# Nanobody mutations against a Polynucleobacter polyketide cyclase family protein

The target was the polyketide cyclase / dehydrase and lipid transport protein from Polynucleobacter, or possibly one domain of it.

Target sequence: MRLIKTNIQFQAKFLSLIRVPMIFMSLPVFSQNTQHGVRTFNWIDAMKEMLLRGFHTIHSGSPVFKILFTLMALILSPYSRADQSSSPYDLKVSIDRVGAGFSIEASYIASVSQCEAYTFLTDYEDVRMTPGLIESKVKKREGNKVTIERLIEERVLLFPLRMHSVLEYTEQLNQGLNFVQTKGDSKVYSGSWRLKTGDKGVQVRYQAFLEPNSSVPKGVIEYFMKNNMQKSFENIAQAMDKNRDTLSLACR

Starting nanobody, numbered sequentially along the chain: QVQLVESGGGLVQAGGSLRLSCVVSGSISSNNLMGWYRQAPGKQRELVAAIKYGGKSVYVDSVKGRFTISKDNAKKTVYLQMNSLKPEDTADYFCNLRWWSGTYLEVWGQGTQVTVSS

All structures and effects on binding were computed, reflecting a prediction model's assessment of the interface and not a measurement.

Trial 1. Mutating Tyr104 to Ser in the nanobody's CDR3 greatly reduced predicted binding. The tyrosine had lain against Gln238, Ala239 and Lys242 on a target helix, and with serine the nanobody could not be placed reliably. The large ring probably helped seat the loop on that helix. The starting design remained the reference, the best design so far.

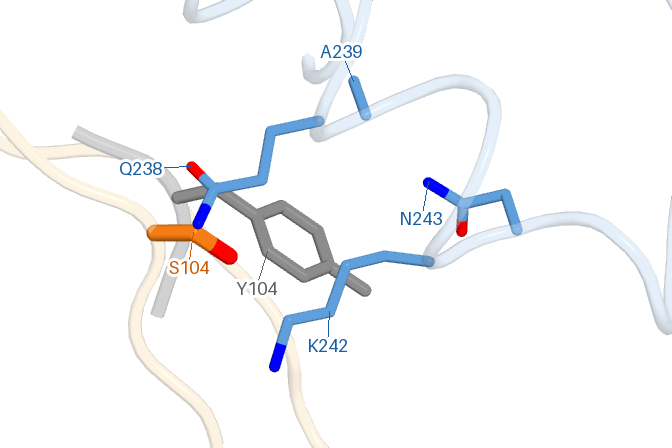
Tyr104 to Ser beside target Gln238, Ala239, Lys242 and Asn243, with the old side chain gray, the new one orange and target residues blue. Here and below, any dashes link polar atoms that lie close in one sampled model; some don't hold up in repeat predictions, and the text doesn't count them.

Trial 2. Thr103 to Gly, next door in CDR3, improved predicted binding. Threonine had only grazed target Asn235 and Gln238, and glycine kept a light touch on Asn235. The pose shifted, however: nanobody Trp100 gained a hydrogen bond to the backbone of target Val127, and nanobody Tyr104 traded its contact with target Gln238 for one with Asn243. The benefit was probably indirect, with the flexible glycine letting its neighbours settle. This design became the reference.

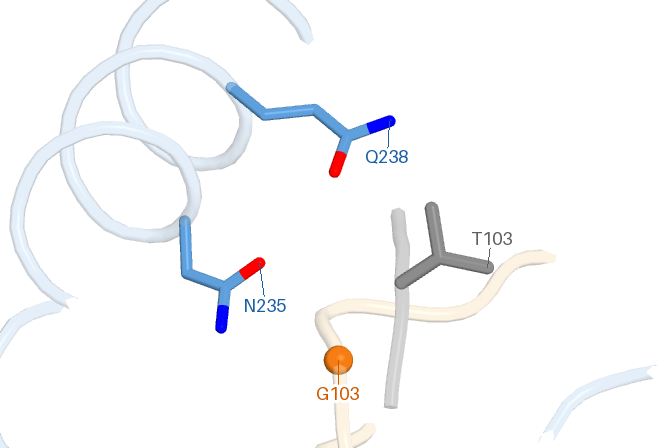
Thr103 to Gly, with target Asn235 and Gln238.

Trial 3. With Ser30 to Arg in CDR1 and Gly54 to Ser in CDR2, the nanobody was expected to be a stronger binder. Neither original residue had held a steady contact. Arg30 now leaned on target Ile134 and hydrogen-bonded to its backbone, while Ser54 bonded to target Asp126 through both backbone and side chain. Nanobody Asn31 also gained hydrogen bonds to the target backbone at Val127 and Thr130, although Trp100 lost its bond to Val127. The exposed polar groups of this target loop seemed to reward new partners, but the credit could not be divided between the mutations. Both were carried forward.

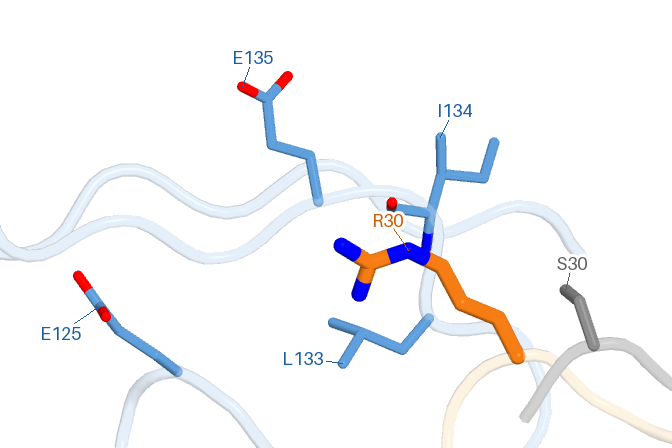
Ser30 to Arg, with target Glu125, Leu133, Ile134 and Glu135.

Trial 4. Asn31 to Ser together with Ser54 to Phe reduced predicted binding. Ser31 found the backbone of target Gly132 but gave up the bonds to Val127 and Thr130. Phe54 lay against target Glu125, Leu133, Ile134 and Glu135 and lost the bonds to Asp126. The added surface apparently did not repay the lost hydrogen bonds, though either mutation could have been responsible. Neither was kept.

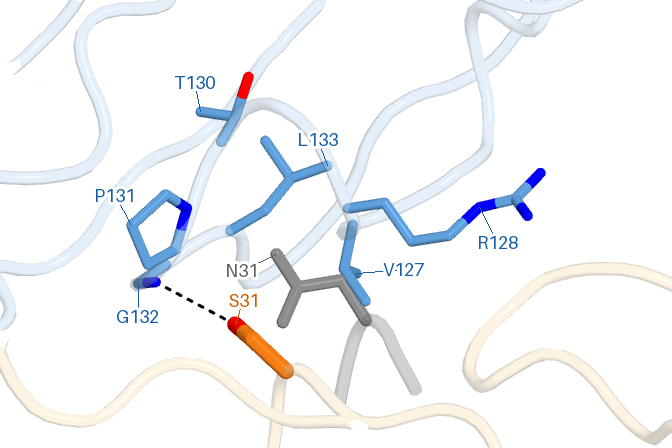
Asn31 to Ser, with target Val127, Thr130, Gly132 and neighbouring loop residues.

Trial 5. Pairing Arg98 to Leu with Tyr104 to Phe in CDR3 was expected to give a much weaker binder. Arg98 had formed a salt bridge with target Asp245 and hydrogen bonds to Asn243 and the Lys242 backbone, whereas leucine merely rested against Lys242. Phe104 touched target Met129 and Ala239 but, lacking the hydroxyl, made no bond to Asn243. Stripping polar links from the helix was the likely cause, with each mutation's share unknown. The reference stood.

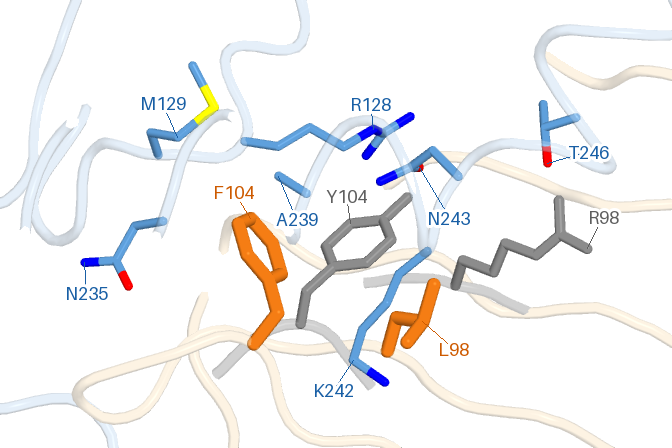
Arg98 to Leu and Tyr104 to Phe, with target residues including Met129, Ala239, Lys242 and Asn243.

Trial 6. When Leu33 to Tyr in CDR1 was combined with Trp100 to Met in CDR3, predicted binding was reduced. Tyr33 made firmer contact with target Thr246 than leucine had. Trp100, however, had spanned target Arg128, Met129, Pro131 and Asn235 and hydrogen-bonded to the Arg128 backbone, and methionine retained only Met129 and Asn235. The broad indole probably bridged loop and helix better, although the tyrosine could also have carried a cost. Both mutations were dropped.

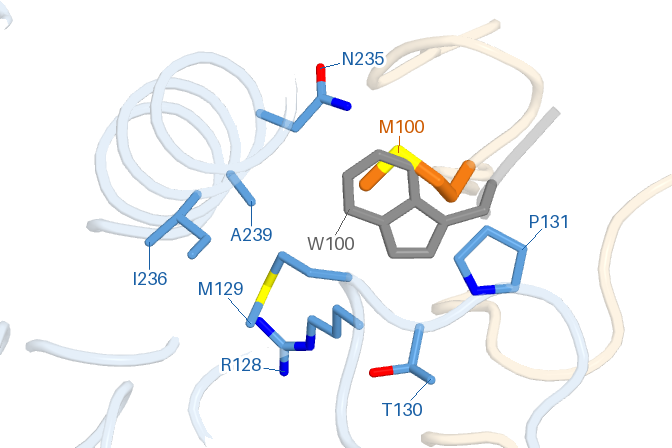
Trp100 to Met, with target residues including Arg128, Met129, Pro131 and Asn235.

Trial 7. Asn31 to Asp, on its own, reduced predicted binding. The hydrogen bonds to the target backbone at Val127 and Thr130 disappeared, along with contacts to Pro131 and Leu133, and in a shifted pose Asp31 sat against target Arg128. Aspartate has nearly the shape of asparagine but lacks its amide donor, which suggested that this site needed a side chain able to reach backbone carbonyls and donate to them. The reference kept Asn31.

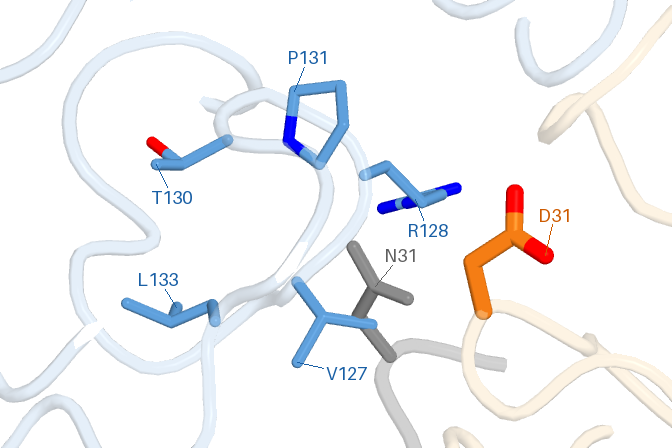
Asn31 to Asp, with target Val127, Arg128, Thr130, Pro131 and Leu133.

Trial 8. The design carrying Arg30 to Glu in CDR1 and Gly102 to Ala in CDR3 was expected to be a weaker binder. Glu30 lost the hold on target Ile134, and neighbouring Asn31 let go of target Thr130 and Leu133. Gly102 had only brushed target Asn235, and alanine made no lasting contact. The contacts pointed mainly to the loss of arginine, without ruling out an effect of alanine on the shape of CDR3. The reference was unchanged.

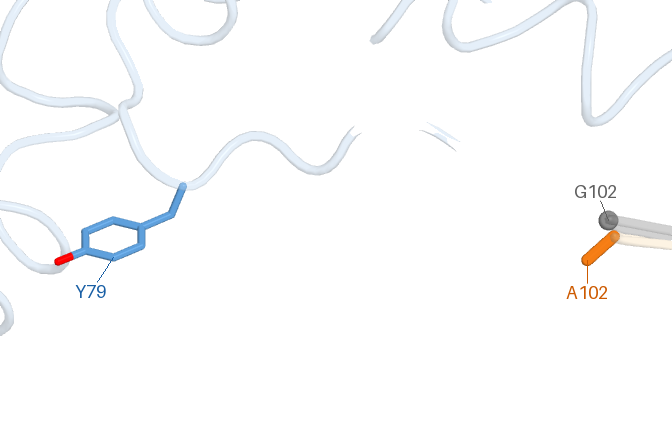
Gly102 to Ala, with target Tyr79.

Trial 9. Tyr53 to Lys in CDR2 improved predicted binding. The tyrosine had offered only a backbone hydrogen bond to target Asp126. Lysine preserved it, lay along target Leu133 and Ile134, and added a bond to the Ile134 backbone. Its flexible hydrocarbon stem and terminal amine plausibly suited a patch of nonpolar side chains and exposed backbone. Nanobody Trp100 also regained contact with target Ala239. Although nanobody Arg30 now sat near the similarly charged target Arg162, this design became the reference.

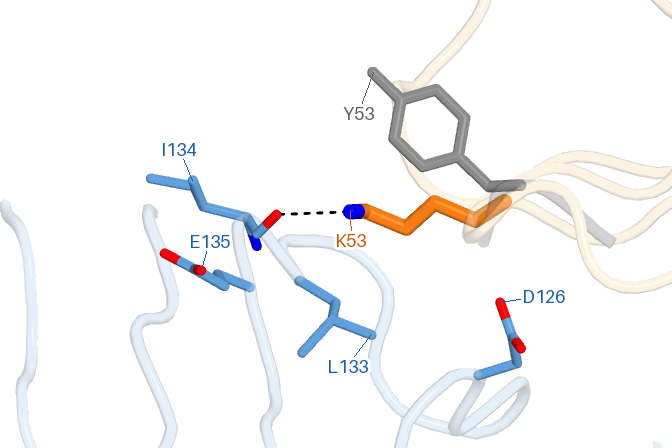
Tyr53 to Lys, with target Asp126, Leu133, Ile134 and Glu135.

Trial 10. After Glu106 to Asp in CDR3, predicted binding was sharply reduced. Glutamate had scarcely reached target Lys242 while aspartate formed a salt bridge with it, so the local contacts did not explain the result. Elsewhere, nanobody Lys53 stopped resting on target Ile134 and nanobody Trp100 left target Ala239, perhaps signs of a wider disturbance. Glu106 was retained.

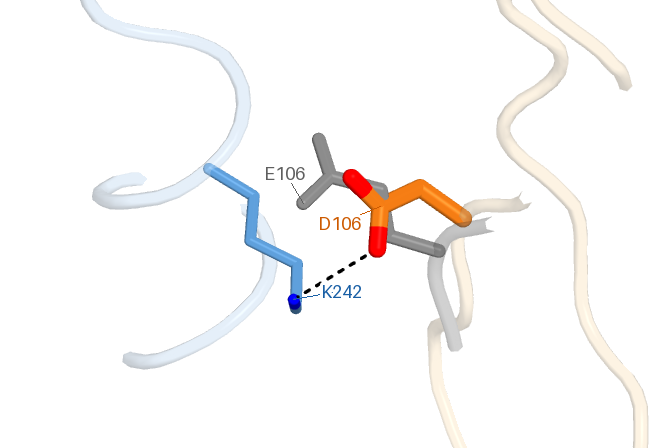
Glu106 to Asp, with target Lys242.

Trial 11. Lys53 to Pro was expected to make a far weaker binder. Proline sat against target Asp126, but the backbone hydrogen bond to that residue was gone, as were the contacts with Leu133 and Ile134. Proline has neither a backbone NH nor the reach of lysine, and its rigid ring may also have strained CDR2. Lysine stayed in the reference.

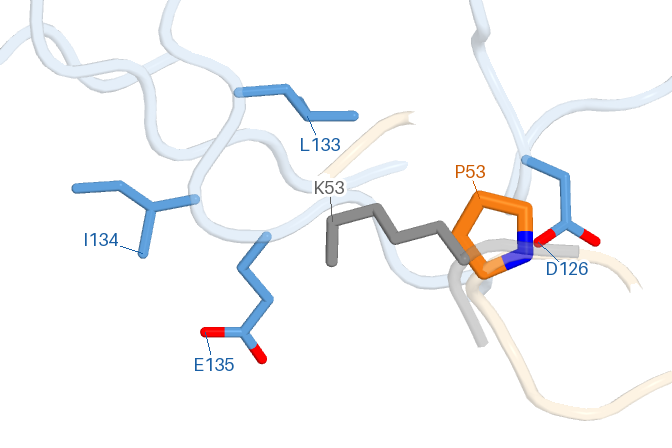
Lys53 to Pro, with target Asp126, Leu133, Ile134 and Glu135.

Trial 12. Tyr104 to Val greatly reduced predicted binding. Valine still touched target Ala239 and Lys242 and added Met129 and Gln238, but it lost Asn243 and the hydrogen bond there. Nanobody Lys53 also loosened its grip on target Leu133 and Ile134. Taken with the earlier replacements at 104, this suggested that nonpolar contact alone could not stand in for a ring tipped with a hydroxyl. The mutation was discarded.

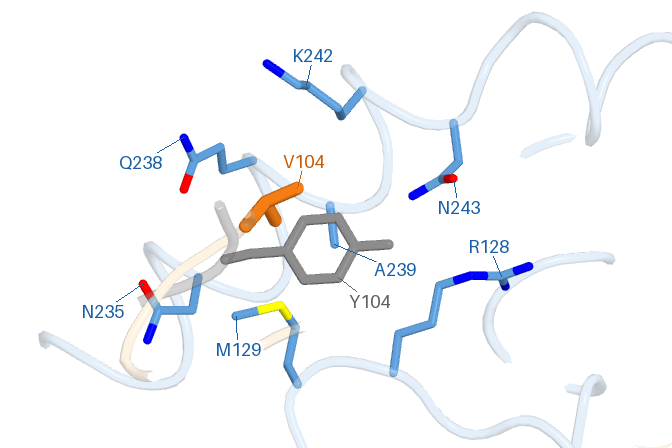
Tyr104 to Val, with target residues including Met129, Gln238, Ala239, Lys242 and Asn243.

Trial 13. With Ser54 to Leu, the nanobody was expected to be a much weaker binder. Leucine lay against target Glu125 and Asp126 without serine's hydrogen bonds. Nanobody Lys53 no longer nestled against target Leu133 and Ile134, and nanobody Asn31 lost its bond to target Val127. In keeping with the phenylalanine of trial 4, this acidic spot appeared to prefer a small polar residue to a bulky hydrophobic one. Ser54 remained.

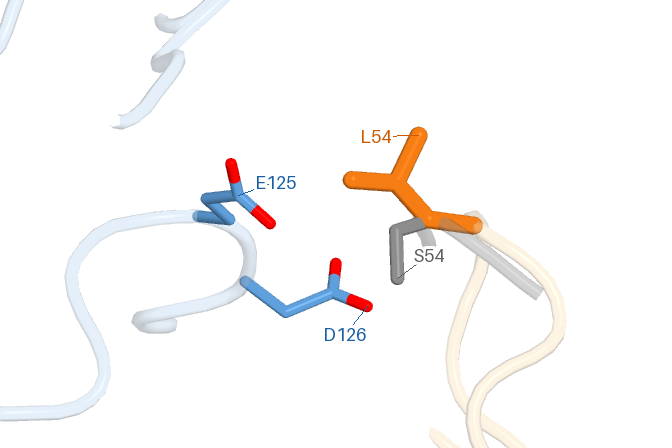
Ser54 to Leu, with target Glu125 and Asp126.

Trial 14. Asn31 to Thr with Glu106 to Leu strongly reduced predicted binding. The pose moved and neither new residue engaged the target steadily, so the bonds from position 31 to target Val127 and Thr130 vanished, as did the faint contact from 106 to target Lys242. Both positions had been sensitive when mutated alone, and either could have contributed. The reference held.

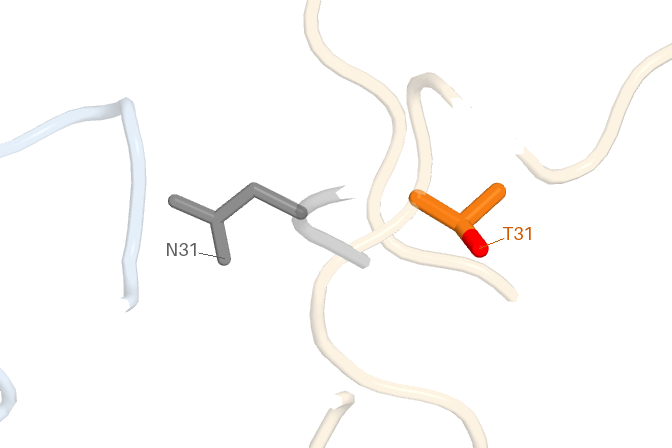
Asn31 to Thr, with the old nanobody laid onto the new pose and no target residue close enough to be drawn.

The best design was that of trial 9, carrying Ser30 to Arg, Tyr53 to Lys, Gly54 to Ser and Thr103 to Gly. Its interface was modelled with confidence, and its predicted binding was greatly improved over the start.

Final nanobody: QVQLVESGGGLVQAGGSLRLSCVVSGSISRNNLMGWYRQAPGKQRELVAAIKKSGKSVYVDSVKGRFTISKDNAKKTVYLQMNSLKPEDTADYFCNLRWWSGGYLEVWGQGTQVTVSS

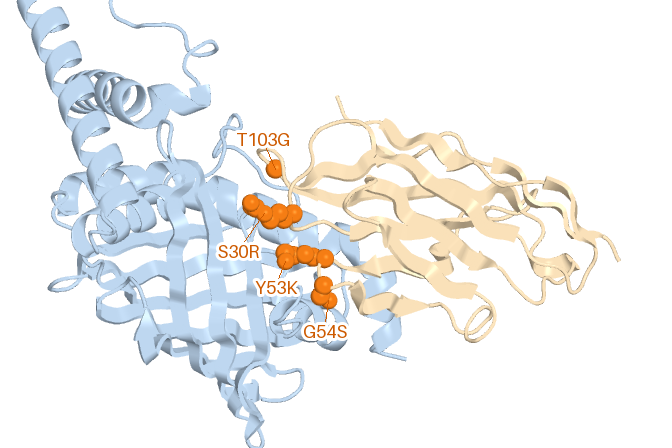
The whole final complex, with the target pale blue, the nanobody pale orange and the side chains that differ from the start as orange spheres.

The predictions favored a binder that held both the target's Asp123 to Ile134 stretch and its helical surface from Asn235 to Leu249. The first called for well-placed hydrogen-bond donors on the nanobody: an amide at 31, a long flexible lysine at 53, a small hydroxyl residue at 54 and probably arginine at 30, which in the final model also formed a salt bridge with target Glu153. On the helical side, the predictions favored tyrosine at 104 with glycine beside it and, on the evidence of paired mutations, arginine at 98 and tryptophan at 100 to span the two regions.

Other nanobody residues contributed contacts but were never varied. Lys52 and Lys56 paired with target Asp123 and Glu125, while Tyr37, Leu47 and Val58 covered target Asp245, Thr246 and Leu249. The predictions disfavored losing the amide at 31, proline at 53, hydrophobic bulk at 54, smaller side chains at 104 and aspartate at 106, where even a new salt bridge came with much weaker predicted binding.